The target was a DUF4440 domain-containing protein from Lysobacter. Its site combined a stretch of β-strands with neighbouring loops, and mixed nonpolar side chains with charged ones, most of them acidic. The binder was a nanobody of 115 residues.

Target sequence: MRRFLTLVAILLVLSGCSRTPPEQALRRTIAQMQTAIEERDASTLADGVAQDFIGPDGMDRKAAQRLAAVVFLQNKQVGVTLGPLDIKLQPGGATVRCTAAMTGGDSALLPTSGEIYDVTMQWRQDGDDWELVSAEWEPKL

Starting nanobody: QVQLVESGGALVQPGGSLRLSCAASGFTSPPSLIRWYRQAPGKEREWVAGMLGRTGSTSYEDSVKGRFTISRDDARNTVYLQMNSLKPEDTAVYYCNVFSDGEYWGQGTQVTVSS

Predicted starting complex, target first:
């Protein structure tokens, strides 16, 4: 039992010896938020959004949470596909641009909507963590 | 060089009004996000108001909604915070913040609300 705990402690230390590159950590955070949207997990989605977030039409973090909750109530399935991420790293932050295809509806038949957006996001780095500080989206089609 | 210079901080009585200015210079790209923060003694810096650079859409922290207004004058590269109905809890150093090709901060301006 002590030898197992010692091995676990050594493995944990070795796992913590390498730092995640900032861009890789940001890509992971974006993927986690994409998964949270598809799982309709408003709590996990909100955790990635900064308290000082501002979105379209003056949307704040609380308004973004309410929008997500409404969309999740109206749609039993939500799909999100991101095109290639154009990431520009900055001191303490990043600008991310991508195309996003979003679908919603009931799972049984046809999606009731499918839209493509040009998305621009501003991210702040906090240690190895990232938080979304602004987002803008425009319909592409 | 990017510079942000706040001005307009003063001592005012409760119920008074004050307009803060943030003069911006040296930007090579239009700001994408413009914000005001404040920090009271012994407290963490907190967000107050923000504006999207592209659309001019604004957002406010709950305690200042209806009392504070963020605005800008693009011709002068200046951002404003109009503060009305000031309260003692608004006492803080106020900071201008701009996101463009990086995040930039001003040095702050002191606002004191006291009778």
């Amino acid at each position: 039992m002590r030898r197992f705990l010692t091995l676990v402690a050594i493995l944990l230390v070795l796992s913590g010896c390498s730092r995640t590159p900032p861009e890789q950590a940001l890509r992971r955070t974006i993927a986690q938020m994409q998964t949270a949207i598809e799982e309709r997990d408003a709590s996990t989605l909100a955790d990635g959004v900064a308290q000082d977030f501002i979105g379209p039409d003056g949307m704040d973090r609380k308004a973004a949470q309410r929008l997500a909750a409404v969309v999740f109530l109206q749609n039993k399935q939500v799909g999100v596909t991101l095109g290639p991420l154009d990431i520009k790293l900055q001191p303490g932050g990043a600008t991310v641009r991508c195309t996003a295809a979003m679908t919603g509806g009931d799972s049984a038949l046809l999606p009731t909507s499918g839209e493509i957006y040009d998305v621009t996001m501003q991210w702040r780095q906090d240690g190895d963590d990232w938080e979304l500080v602004s987002a803008e989206w425009e319909p592409k089609l | 060089q990017v510079q942000l210079v706040e001005s307009g901080g003063a001592l005012v009585q409760p119920g008074g009004s004050l307009r803060l200015s943030c003069a911006a210079s040296g930007f090579t790209s239009p700001p994408s996000l413009i914000r005001w923060y404040r920090q009271a003694p012994g407290k963490e810096r907190e967000w107050v108001a923000g504006m999207l650079g592209r659309t001019g859409s604004t957002s406010y922290e709950d305690s200042v909604k209806g009392r504070f207004t963020i605005s800008r004058d693009d011709a002068r590269n200046t951002v404003y915070l109009q503060m009305n109905s000031l309260k003692p809890e608004d006492t803080a150093v106020y900071y201008c913040n701009v996101f463009s090709d990086g995040e930039y901060w001003g040095q702050g301006t002191q606002v004191t609300v006291s009778s």

All structures and outcomes came from computational prediction, and none was measured. Residues are numbered sequentially along each chain, not by an antibody scheme. Each mutant was made from, and compared with, the best design up to that point, called the parent.

The L33K+F99M mutant was predicted to bind the target worse. In the parent, L33 of CDR1 lay against target I54, V133 and S134, and F99 of CDR3 also met V133. The mutant could not be placed reliably and was dropped. A charged lysine probably suited this largely nonpolar patch poorly, although methionine may have contributed.

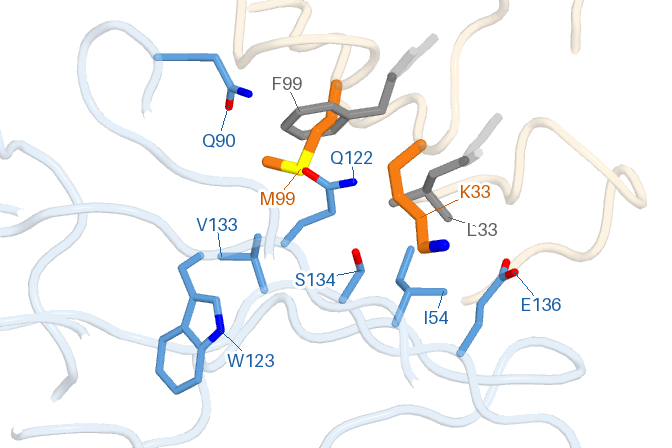
L33K+F99M near target I54, V133 and S134, with old side chains in gray, new ones in orange and target residues in blue. The close-ups each come from a single predicted structure, whose polar contacts are dashed; a bond that most other predictions lack is treated as absent in the text.

F99W+S100P was a predicted improvement and became the parent. Where phenylalanine had met only target V133, the larger tryptophan also reached G93, Q122, W123 and R124 and hydrogen-bonded to Q90. Binder S100 had grazed target Q90, while proline made no lasting contact but may have stiffened CDR3. Elsewhere, binder S32 and S59 gained hydrogen bonds to target Q122 and the G58 backbone, respectively, and binder E103 came near the like-charged target D52. Broader packing was a plausible cause, but neither replacement was tried alone.

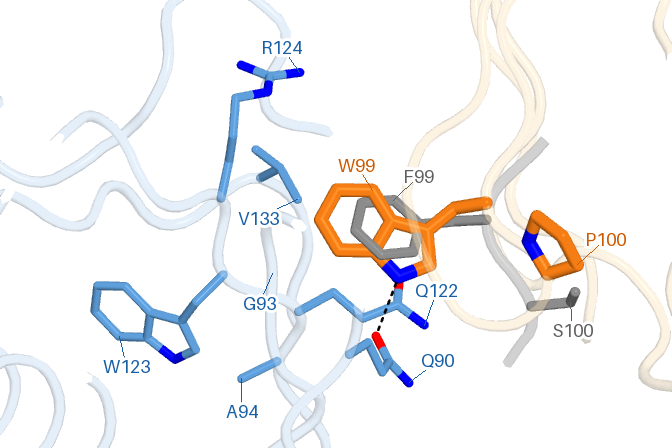
F99W+S100P beside target Q90, G93, Q122, W123, R124 and V133.

Against that parent, L33I+E103V was modelled to bind far more tightly, and it was carried forward. Leucine had touched target I54 and S134, whereas isoleucine touched Q122, V133 and S134. In CDR3, valine gave up the glutamate's salt bridge to target R124, escaped the repulsion from D52 and rested on P91. The hydrogen bonds from binder S32 to target Q122 and from binder W99 to target Q90 disappeared, suggesting that nonpolar fit and charge relief outweighed these polar contacts.

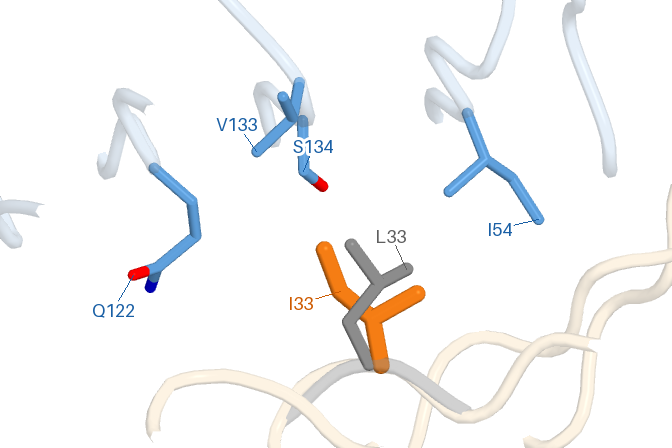
L33I among target I54, Q122, V133 and S134.

With S32L+G53A+D101M, the binder was expected to hold the target more firmly, and this mutant became the parent. Binder position 32 only brushed target Q122 before and after, and positions 53 and 101 had no persistent partner. Binder I33 even lost its contacts with target Q122 and V133, as did binder L52 with target E136. The contacts did not explain the gain.

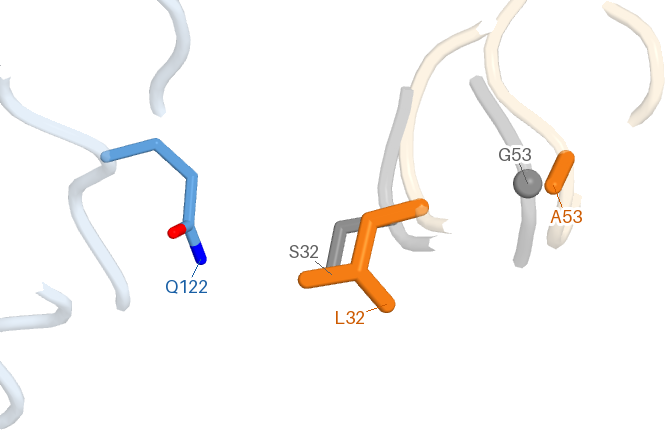
S32L+G53A, shown with target Q122.

I33N+R54Y was predicted to be highly detrimental to binding and was discarded. Binder I33 had rested on target I54 and S134, while R54 of CDR2 had formed salt bridges with target E136 and E138. No dependable complex emerged. Asparagine presumably offered too polar a surface for packing, and neutral tyrosine could not balance the paired glutamates.

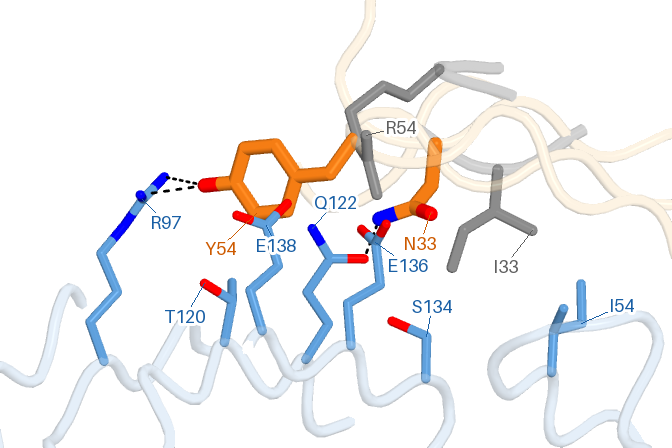
I33N+R54Y near target I54, S134, E136 and E138.

The computed binding outlook for L52I+P100S+V103T was strongly negative, so the parent stayed. Isoleucine in CDR2 kept the leucine's contact with target I54 and added G55. In CDR3, however, proline and valine had sat against target Q90 and P91, which serine and threonine scarcely reached. Hydroxyl groups are costly to take out of water without a hydrogen-bond partner, so the loosened, more polar CDR3 was a possible cause.

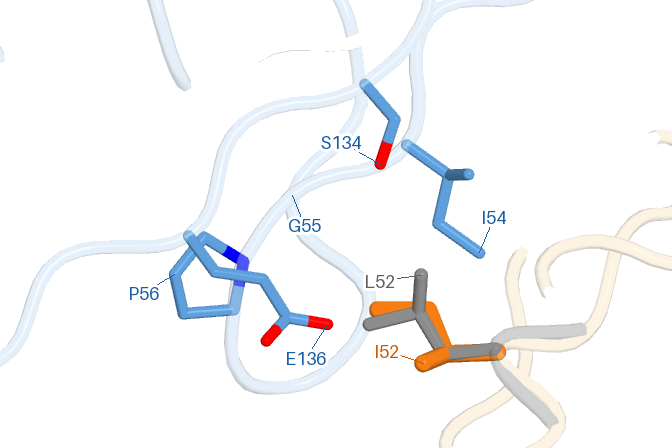
L52I beside target I54, G55 and P56.

The I33L+P100S+V103E mutant was predicted to bind far worse and was set aside. It restored starting residues where the parent had touched target I54, S134, Q90 and P91, and its placement became uncertain. The returning glutamate may have revived the repulsion from target D52. Binder W99 was still present, so tryptophan apparently could not secure the interface without suitable neighbours.

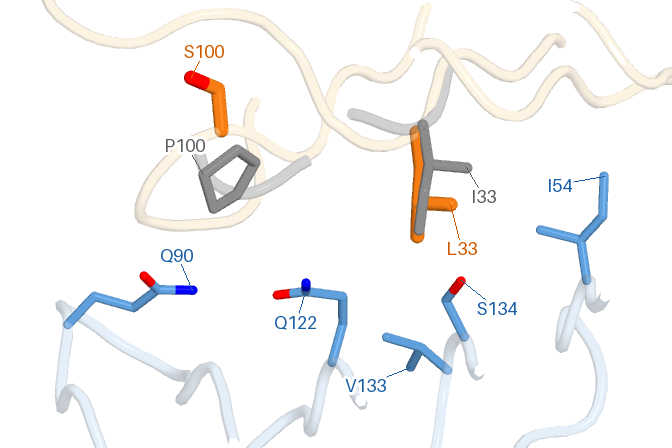
I33L+P100S with target I54, Q90, V133 and S134.

L32N+R35I+S57T amounted to a large predicted setback and was rejected. Binder R35 had made a salt bridge with target D52 and hydrogen bonds to the backbones of D52 and V133, despite lying near the positive R124. Binder S57 had leaned on target D57, while binder L32 hardly met the target. No trustworthy arrangement was found. Isoleucine could supply none of the arginine's polar bonds, making their loss the likeliest explanation, though not an isolated one.

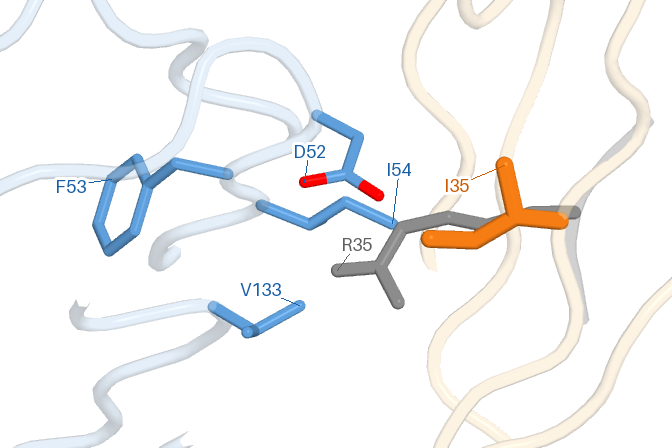
R35I near target D52, F53, I54 and V133.

Compared with the parent, I33L+L52W was modelled to bind much more weakly and was not kept. Both original side chains had touched target I54, and the mutant had no well-defined binding position. Leucine at binder position 33 had been compatible with earlier complexes, so crowding by the bulky tryptophan was a reasonable suspicion, perhaps compounded by losing isoleucine.

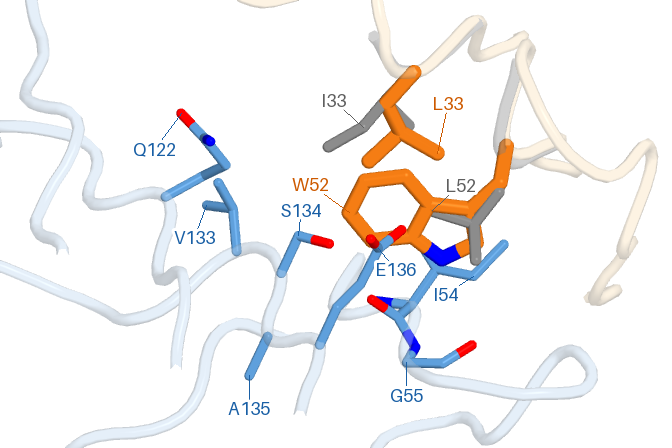
I33L+L52W laid onto the parent's pose, near target I54, G55, S134 and E136.

With G50F+W99V, the binder was expected to grip the target far less firmly, and the parent was retained. G50 of CDR2 had just skimmed target I54. Binder W99 had spread across target G93, Q122, W123, R124 and V133, by now hydrogen-bonding to Q122. The mutant's contacts could not be assigned, but valine was probably too small to cover that surface, and phenylalanine may not have fitted in the glycine's place.

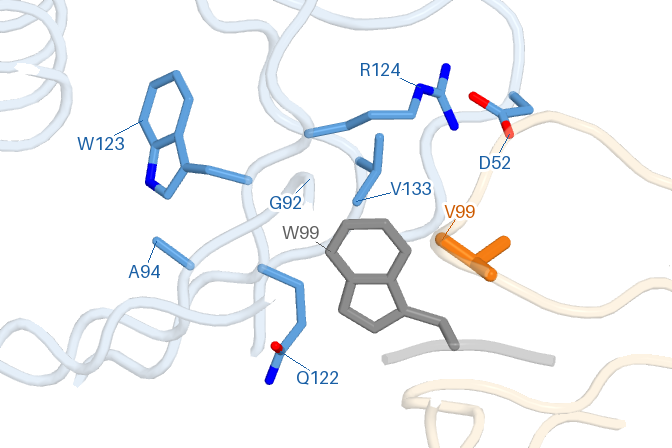
W99V beside target Q122, W123, R124 and V133.

R35T+L52P+S57D was predicted to harm binding severely and went no further. The replaced residues had engaged target D52, V133, I54 and D57, and the mutant gave no convincing complex. Each change had a plausible cost: threonine lacked the arginine's reach and charge, proline could distort CDR2, and aspartate would bring a negative charge beside target D57.

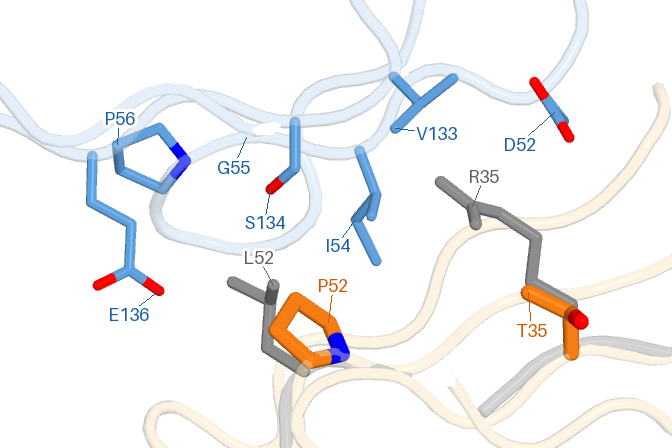
R35T+L52P superimposed on the parent's pose, with target D52, I54 and V133.

For R35V+S59E, the predicted prospects for binding were much poorer, leaving the parent unchanged. Valine removed the charge that had paired with target D52. Binder S59 had nestled against target I54 and G58, hydrogen-bonding to the latter's backbone. The new geometry was unresolved, but a longer, acidic glutamate could have been both cramped and repelled by target D60.

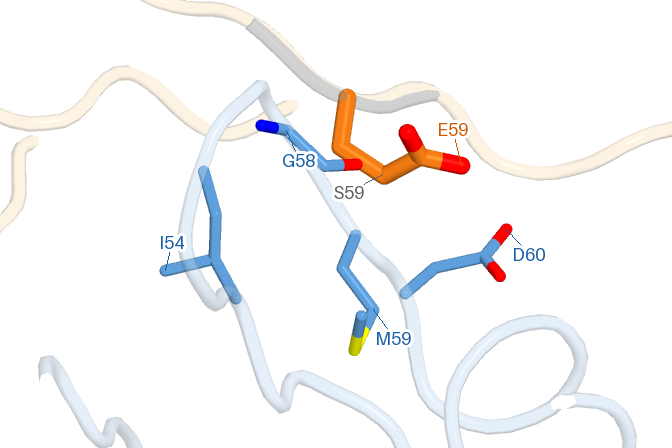
S59E laid onto the parent's pose, near target I54, G58 and D60.

The L52Q+T58Y+W99I mutant was computed to bind far worse and was dropped. Its orientation on the target was uncertain. Glutamine put a polar group where leucine had met target I54, and tyrosine added bulk where threonine had lightly touched target I54 and G58. Isoleucine, like valine before it, lacked the tryptophan's broad ring and hydrogen-bond donor, hinting that nonpolar character alone was insufficient at binder position 99.

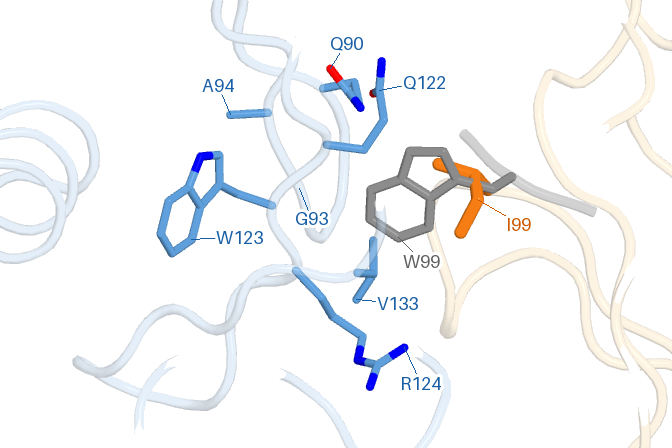
W99I superimposed on the parent's pose, with target G93, Q122, W123, R124 and V133.

G50F+S59K was a major setback for predicted binding and was not adopted. Both replacements enlarged small residues next to target I54, and no reliable placement resulted. Lysine might have complemented the nearby acidic loop, yet mutants with either charge at binder position 59 fared badly. This was consistent with limited room, although each carried another suspect replacement.

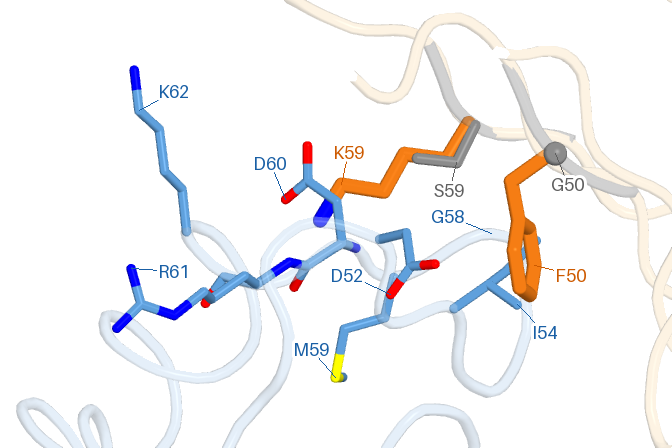
G50F+S59K laid onto the parent's pose, near target D52, I54, G58 and D60.

Relative to the parent, I33L+R35F+S59N was modelled to bind far more weakly and was rejected. It altered the residues that had met target I54, S134 and G58 and removed the arginine facing target D52, leaving no credible bound structure. Phenylalanine supplied bulk without charge or hydrogen bonds. Every mutant lacking binder R35 fared much worse, though none changed it alone.

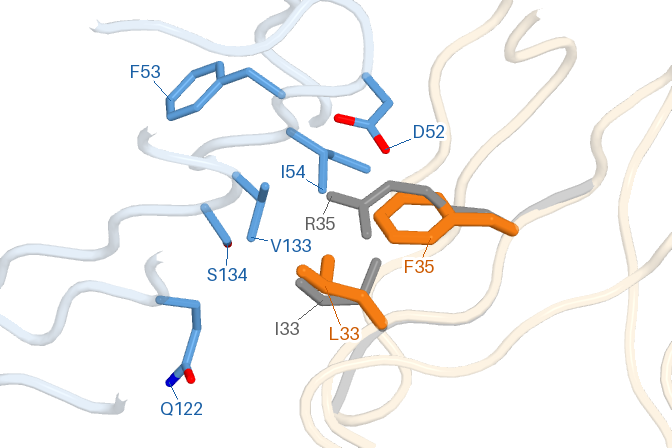
I33L+R35F superimposed on the parent's pose, with target D52, I54, V133 and S134.

The best design overall was the parent established by S32L+G53A+D101M. It carried S32L+I33L's alternative I33, that is, the full set S32L+L33I+G53A+F99W+S100P+D101M+E103V, and was predicted to bind far better than the starting nanobody, with a confidently modelled interface.

Final nanobody: QVQLVESGGALVQPGGSLRLSCAASGFTSPPLIIRWYRQAPGKEREWVAGMLARTGSTSYEDSVKGRFTISRDDARNTVYLQMNSLKPEDTAVYYCNVWPMGVYWGQGTQVTVSS

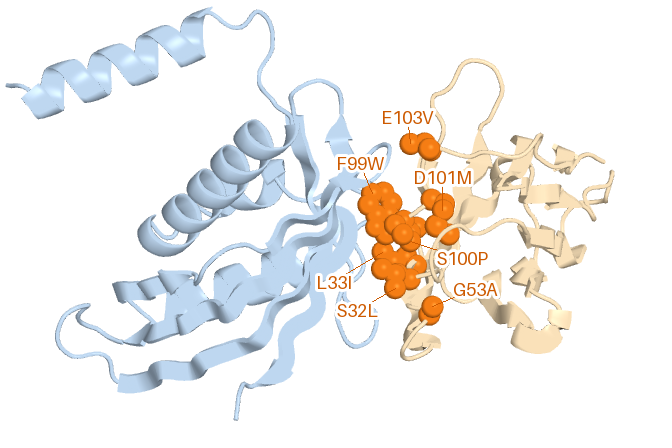
The whole final complex, with the target in pale blue, the binder in pale orange and side chains that differ from the start as orange spheres.

The predictions favored a binder that combined close nonpolar packing with well-placed charges, although grouped replacements left individual contributions uncertain. In CDR3, this meant tryptophan at 99 spanning the target strands around Q122 and V133, proline at 100 against target Q90, and valine at 103 against target P91. Around target I54, it meant medium aliphatic side chains at binder positions 33 and 52 and small residues at 50 and 59. Binder R35, supported by framework Y37 and W47, engaged target D52, while binder R54 paired with target E136 and E138. Framework K65 and D62 added salt bridges to target D60 and K62, respectively. The predictions disfavored designs that removed either arginine, shrank W99, made positions 33, 100 or 103 polar, or brought bulk or charge to binder positions 50, 52, 57 and 59 along the target's loop from I54 to G58.